The target is a gene transfer agent family protein from Hyphomicrobiales.

Target sequence: MSKPNLKAEFVSEWADGEFLFALKAGQIEELEKICDEGIGKIAFRCFSGTDFTYKHVRETIRLALIGGGMPAVEAERKAKTYIDGCPIDHQGDPFSNLKTARKVLQAVYFGWEDLPPLGEAEAGETPATEPTSETSEQPS

Starting nanobody, numbered sequentially along the chain: QVQLVESGGALVQPGGSLRLSCAASGFSVSRYFMRWYRQAPGKEREWVAGMAGRTDDTSYEDSVKGRFTISRDDARNTVYLQMNSLKPEDTAVYYCNVFIGDDYWGQGTQVTVSS

This is the structural model for those sequences.
């Protein structure tokens, strides 16, 4: 049987590099204090269409960088450079700030390596069920 | 492999009710954030409702609050959208969504509200 991965951490591309993101207990507690609500509600808001705030996204990323070993001053500098005044999300960017915050919070809930299914390589070129206004059937 | 299959879309009169289903496979609906979106002809897709996997917290777009209810059945691995007091403005293709490292979408189910 597979072994669950209980660590809330992962390595991902973001902004200007590749970083370890980890919300450890200390970062979770600080995030909850900053947002004045529990981690479950913070995660829910970031996954809803309208309930998250700029602070939810920003502080999730900043604190996850710190938990991953980045010095706090550097994490704040990157937040100022790559989050403040920048788009929260944009279509077709798998490393947007919103998607990065969502990955952090999903890892807290479920662990990263235990996420089902990365599955086979990217799905086929079939556009059958794309719900967006444009088909995401990109020739790649 | 993640799959979402919506069903339950129909033609219904204004004021009527409809329940949409999203049958999920490849993951447990109790572990992730499940969402409903809709897209009317010529419009951008819009978020309608969401449900947290672990806490039962729900959230709704303002125009559907009090009329729509998201729920799930963990034993059937299915998410529902109960739609009451339907209006012509609710006419759209309704999509189920989950985020697992990226967004996954179903094929959609057509809801038409007209006399």
């Amino acid at each position: 049987m597979s072994k669950p991965n209980l660590k809330a951490e992962f390595v991902s591309e973001w902004a200007d590099g590749e970083f370890l993101f980890a919300l450890k207990a200390g970062q979770i507690e600080e995030l909850e204090k900053i947002c004045d609500e529990g981690i479950g509600k913070i995660a829910f808001r970031c996954f809803s269409g309208t309930d998250f705030t700029y602070k939810h996204v920003r502080e999730t990323i900043r604190l996850a960088l710190i938990g991953g070993g980045m010095p706090a001053v550097e994490a704040e500098r990157k937040a100022k450079t790559y989050i403040d005044g920048c788009p929260i999300d944009h279509q077709g960017d798998p490393f947007s700030n919103l998607k990065t915050a969502r990955k952090v919070l999903q890892a807290v809930y479920f662990g990263w390596e235990d996420l089902p299914p990365l599955g086979e390589a990217e799905a086929g070129e079939t556009p059958a069920t794309e719900p967006t206004s444009e088909t995401s059937e990109q020739p790649s | 492999q993640v799959q979402l299959v919506e069903s339950g879309g129909a033609l219904v009169q204004p004021g009527g009710s409809l329940r949409l289903s999203c049958a999920a496979s490849g993951f447990s609906v109790s572990r992730y954030f499940m969402r409903w979106y809709r897209q009317a002809p010529g419009k951008e897709r819009e978020w309608v409702a969401g449900m947290a996997g672990r806490t039962d917290d729900t959230s709704y777009e303002d125009s559907v609050k009090g009329r729509f209810t998201i729920s799930r059945d963990d034993a059937r691995n299915t998410v529902y959208l109960q739609m009451n007091s339907l209006k012509p403005e609710d006419t759209a293709v309704y999509y189920c969504n989950v985020f697992i490292g990226d967004d996954y979408w179903g094929q959609g189910t057509q809801v038409t509200v007209s006399s």

All structures and binding outcomes described here are computed predictions, not measurements.

## Step 1: CDR2 and CDR3

Q: The starting nanobody is the first template, and it has no reliable placement on the target, so its contacts are unknown. What does A52S/F99Y do, adding a hydroxyl in both CDR2 and CDR3?

A: It underperforms in silico. The variant cannot be placed reliably either, so no contact explains the result.

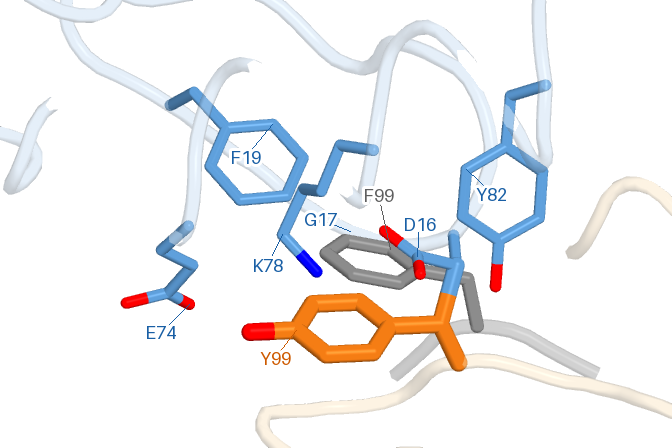
F99Y near target Phe19, Lys78 and Tyr82, with the old binder laid onto the new pose, the old side chain gray, the new one orange and target residues blue. The close-ups each come from a single predicted structure, whose polar contacts are dashed; the text goes by what most predictions agree on, which may be fewer bonds.

## Step 2: CDR1 and CDR3

Q: R31K/F99I keeps CDR1's positive charge and trades a CDR3 ring for a branched chain. Neither old residue has known partners. How does it fare?

A: The result is a predicted loss. The pose stays uncertain, and the two effects cannot be separated.

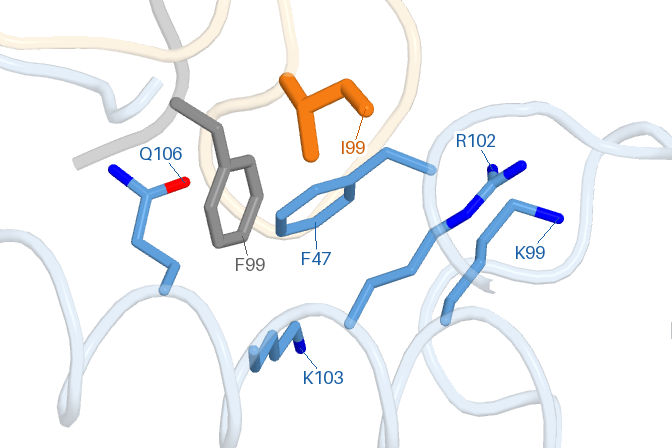
F99I with target Phe47, Arg102, Lys103 and Gln106.

## Step 3: A ring at 59

Q: Binder Ser59, in CDR2, has no established contacts. Does the much larger side chain of S59Y help?

A: No, it underperforms in silico, with no dependable interface to show why.

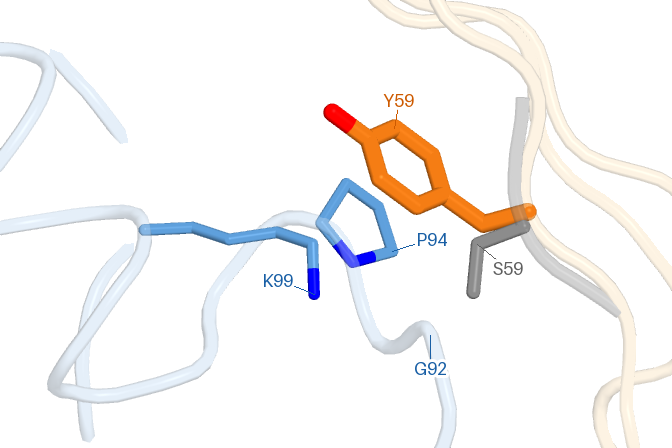
S59Y near target Gly92, Pro94 and Lys99, with the old binder laid onto the new pose.

## Step 4: A branch at 59

Q: What about S59I, which makes the same serine branched and hydrophobic?

A: This too is a predicted loss, again without a trustworthy pose. The starting sequence remains the template.

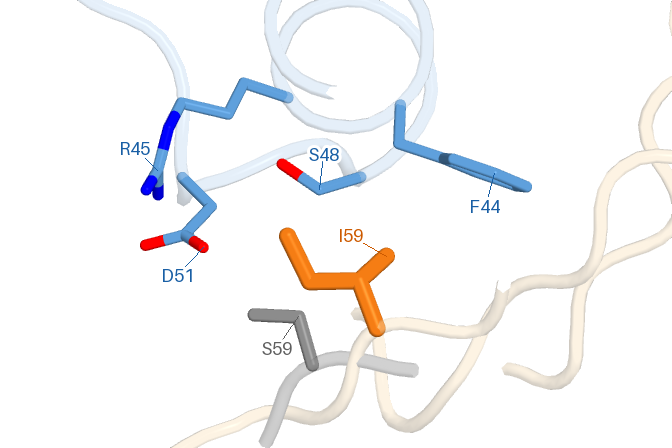
S59I with target Phe44, Arg45, Ser48 and Asp51.

## Step 5: Neighbours in CDR1

Q: R31I/Y32F removes a charge and a hydroxyl from binder residues whose partners are unknown. What does a greasier CDR1 bring?

A: The prediction is about level. Placement is still unresolved, and the edits are not kept.

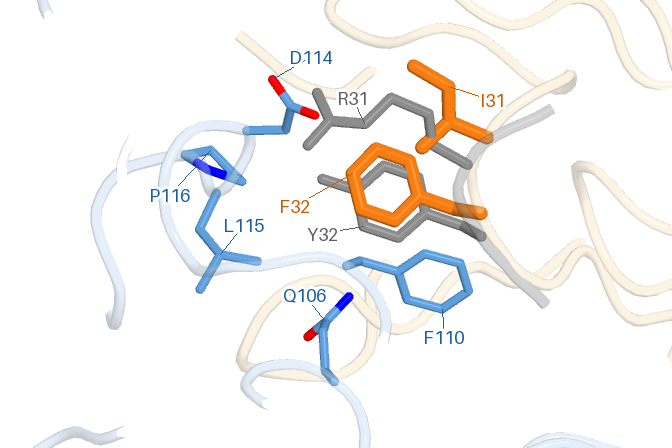
R31I/Y32F with target Gln106, Phe110 and Leu115.

## Step 6: Positions 54 and 104

Q: R54D/Y104L reverses a charge in CDR2 and shrinks an aromatic residue in CDR3, both without known contacts. What follows?

A: A large predicted gain follows, along with a credible pose, and this becomes the template. Yet binder Asp54 has no lasting partner, and Leu104 only grazes target Glu125. These contacts do not explain the gain. Removing an unfavorable charge or bulk might, but neither edit is tested alone.

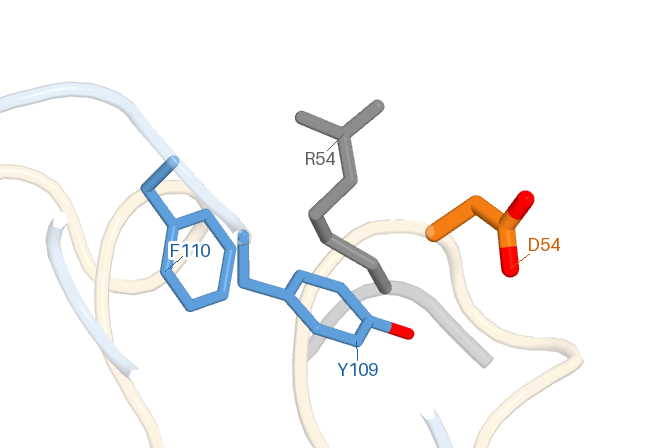
R54D with target Tyr109 and Phe110.

## Step 7: Position 28

Q: Binder Ser28, in CDR1, makes no consistent contact with the target. Does the extra methyl of S28T matter?

A: The outcome is essentially unchanged in silico, and the template stays. Thr28 is also out of contact, which probably explains the indifference, although binder Ala52 slips off target Tyr109.

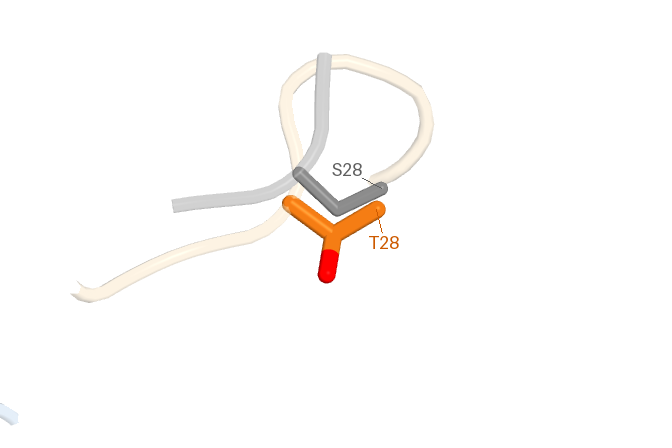
S28T, with no target residue close enough to draw.

## Step 8: Position 52

Q: Binder Ala52, in CDR2, rests against target Phe44, Tyr109 and Phe110. How does A52S fare alone?

A: It underperforms the template in silico. The pose moves, and Ser52 retains only Phe44. A hydroxyl probably suits this aromatic patch less well than a plain methyl, since burying it costs hydration.

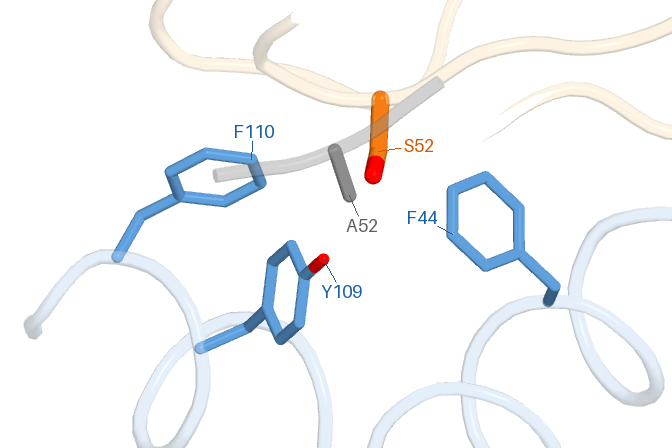
A52S with target Phe44, Tyr109 and Phe110.

## Step 9: Position 50

Q: Binder Gly50, in CDR2, only brushes target Phe44. What happens when G50N gives it a side chain?

A: The edit brings a predicted gain and joins the template. Asn50 lies against target Phe44, Phe47 and Ser48, hydrogen bonding to the backbone of the phenylalanines and to Ser48. The amide appears to fill a gap while finding polar partners, outweighing the lost contact between binder Ile100 and target Leu118.

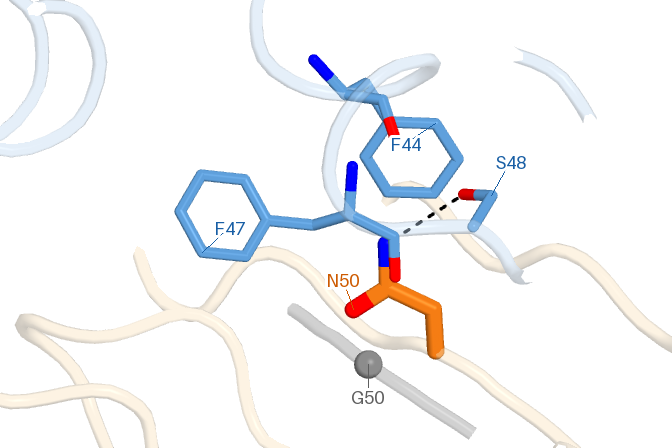
G50N with target Phe44, Phe47 and Ser48.

## Step 10: Position 33

Q: Binder Phe33, in CDR1, nestles among target Ala43, Phe44, Phe47, Tyr109 and Phe110. What does F33Y do there?

A: It gives a predicted loss. Tyr33 keeps Ala43, Phe44 and Phe47 but loses Tyr109 and Phe110, suggesting that the hydroxyl fits this hydrophobic pocket poorly. Elsewhere, binder Asp102 leaves target Pro94, and new contacts with target Pro116 and Gln106 do not compensate.

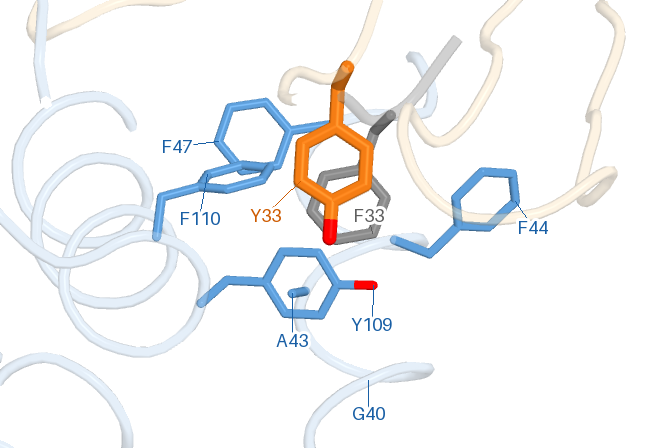
F33Y with target Ala43, Phe44, Phe47, Tyr109 and Phe110.

## Step 11: Position 59 in the current pose

Q: Binder Ser59 now touches target Phe44 and hydrogen bonds to target Ser48. How does S59F compare?

A: The predicted loss is large. Phe59 leans on target Ser48 and Asp51 but cannot make serine's hydrogen bond. Binder Asn50 also loses its bond to Ser48, and binder Phe99 its backbone bond to target Gln106, though other contacts form. With tyrosine and isoleucine also losing earlier, this site seems to prefer a small polar residue.

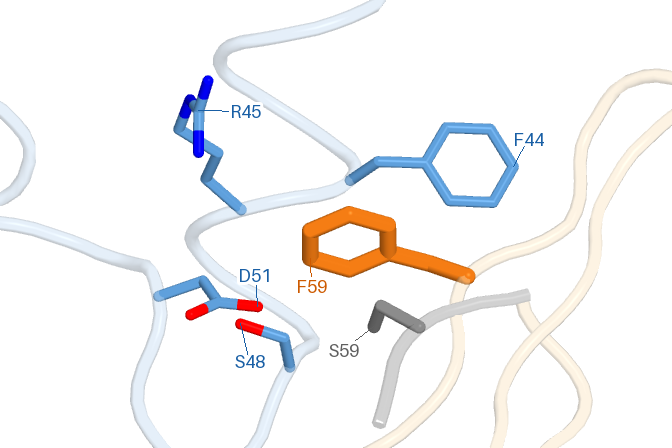
S59F with target Phe44, Arg45, Ser48 and Asp51.

## Step 12: Positions 50 and 55

Q: In CDR2, Asn50 bonds to target Ser48 and the backbone of Phe44 and Phe47, while Thr55 skims target Tyr109. What comes of N50G/T55S?

A: The pair underperforms in silico, and the pose shifts. Ser55 still skims Tyr109, but Gly50 keeps only a faint touch on Phe44. Given step 9, losing the amide is the likely cause, though T55S may contribute.

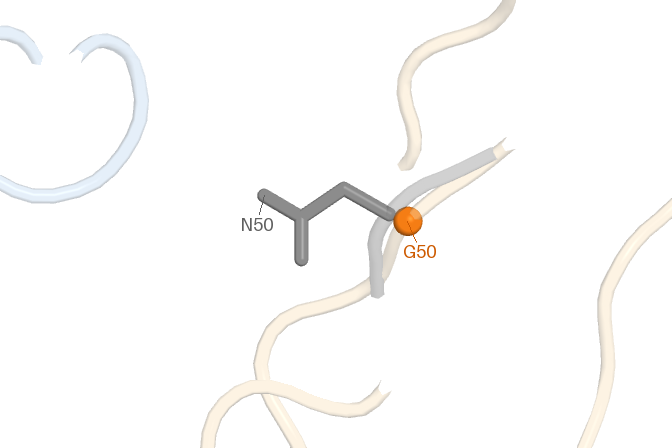
N50G, with the old binder laid onto the new pose and no target residue close enough to draw.

## Step 13: Positions 35 and 101

Q: Binder Arg35, in CDR1, contacts target Phe47 but sits near the like charge of target Arg102. Gly101, in CDR3, lightly touches target Lys103 and Gln106. Does R35Q/G101W pay off?

A: No, it is a predicted loss. Gln35 removes the charge but hardly reaches Phe47, and Trp101 meets target Trp112 in a shifted pose. The backbone bond to Gln106 passes from binder Phe99 to Arg31. Lost packing or added bulk could each be responsible.

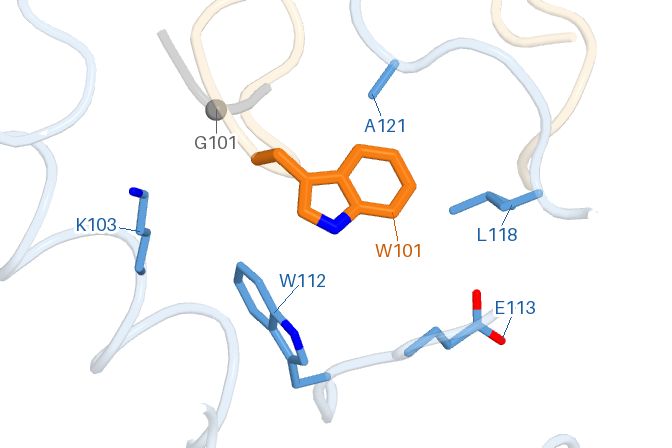
G101W with target Lys103, Trp112, Glu113 and Leu118.

## Step 14: Position 103

Q: Binder Asp103, in CDR3, makes only glancing contact with target Lys99. What is the effect of D103S?

A: The variant underperforms in silico. Ser103 has no stable partner, and the pose moves. Binder Asp102 leaves target Pro94, and target Gln106 again bonds to the backbone of binder Arg31 instead of Phe99. The negative charge may help hold CDR3 beside this positive stretch of target helix.

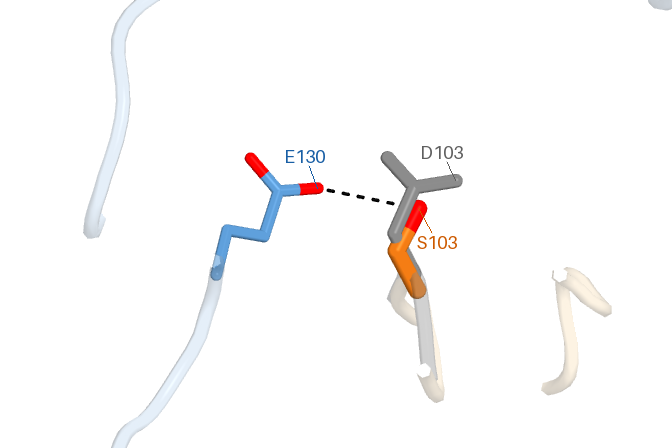
D103S near target Glu130, with the old binder laid onto the new pose.

## Step 15: Position 99

Q: Binder Phe99, in CDR3, lies against target Phe47, Lys99, Arg102 and Lys103, and its backbone bonds to target Gln106. What does the smaller side chain of F99L do?

A: It outperforms the template in silico and is carried forward. Leu99 keeps those contacts except Lys99. As the pose adjusts, binder Asp103 forms a salt bridge with target Lys99, the backbone of binder Gly101 bonds to target Lys103, and binder Phe33 reaches Gln106. Leucine plausibly lets the loop seat better. Size may not be everything, since isoleucine lost in step 2, although alongside R31K and on an earlier template.

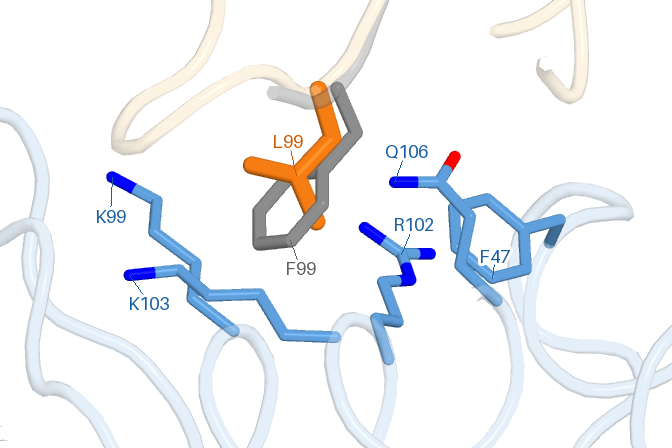
F99L with target Phe47, Lys99, Arg102, Lys103 and Gln106, with the old binder laid onto the new pose.

## Step 16: Position 33 with Leu99

Q: Binder Phe33 now contacts target Gln106 as well as Ala43, Phe44, Phe47, Tyr109 and Phe110. How does F33Y fare in this setting?

A: It causes a large predicted loss, and the nanobody can no longer be placed reliably. Together with step 10, this suggests that the pocket has no room or partner for the hydroxyl.

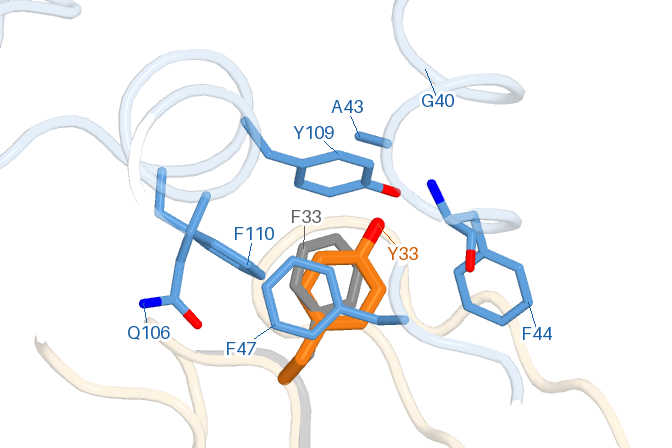
F33Y with target Phe44, Phe47, Tyr109 and Phe110, with the variant laid onto the earlier design's pose.

## Step 17: Positions 53 and 101

Q: Binder Gly53, in CDR2, grazes target Phe110, and Gly101 bonds through its backbone to target Lys103. What happens when G53A/G101E gives both a side chain?

A: The variant underperforms by a wide margin in silico. No dependable pose remains to show why. Either glycine may allow a close approach or backbone shape that other residues cannot match.

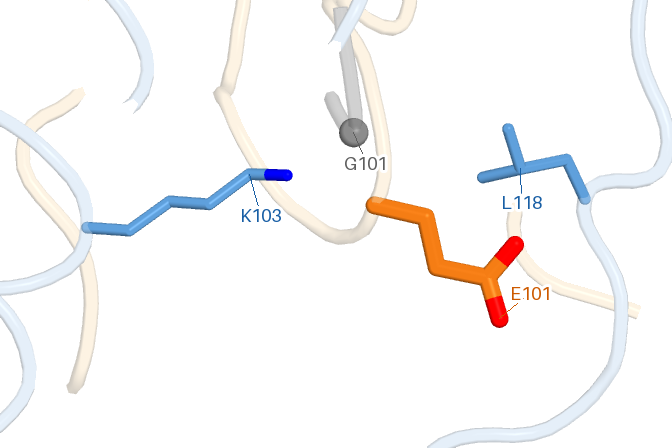
G101E with target Lys103 and Leu118.

## The resulting design

The best design is the template from step 15, carrying G50N/R54D/F99L/Y104L. It far outperforms the start in silico, and its interface is predicted with confidence.

Final sequence: QVQLVESGGALVQPGGSLRLSCAASGFSVSRYFMRWYRQAPGKEREWVANMAGDTDDTSYEDSVKGRFTISRDDARNTVYLQMNSLKPEDTAVYYCNVLIGDDLWGQGTQVTVSS

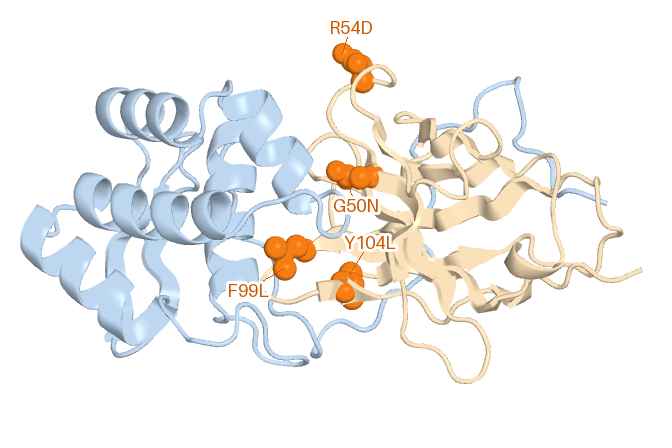
The final complex, with the target pale blue, the binder pale orange and side chains that differ from the start as orange spheres.

## What this target wants

The predictions favor nonpolar side chains against the target's aromatic patch of Phe44, Phe47, Tyr109 and Phe110: phenylalanine at binder position 33 and alanine at 52. Beside that patch, they favor compact hydrogen bonding residues, with binder Asn50 and Ser59 both engaging target Ser48.

Along the helix bearing target Lys99, Arg102, Lys103 and Gln106, they favor leucine at binder 99 and aspartate at 103. Binder Asp102 also pairs with Lys99, and the backbones of Leu99 and Gly101 supply hydrogen bonds. At the rim, the modelled complex has binder Arg31 paired with target Glu113, and binder Val2, Phe27, Tyr32 and Ile100 covering target Leu115 and Leu118, though these roles are not tested singly. Binder Asp54 and Leu104 are favored as a pair, for reasons the contacts leave open.

The predictions disfavor hydroxyls at binder 33 and 52, bulk at 59, and removing the amide at 50 or the charge at 103. Replacing Gly53, Gly101 or Arg35 also looks risky, although that evidence comes only from paired edits.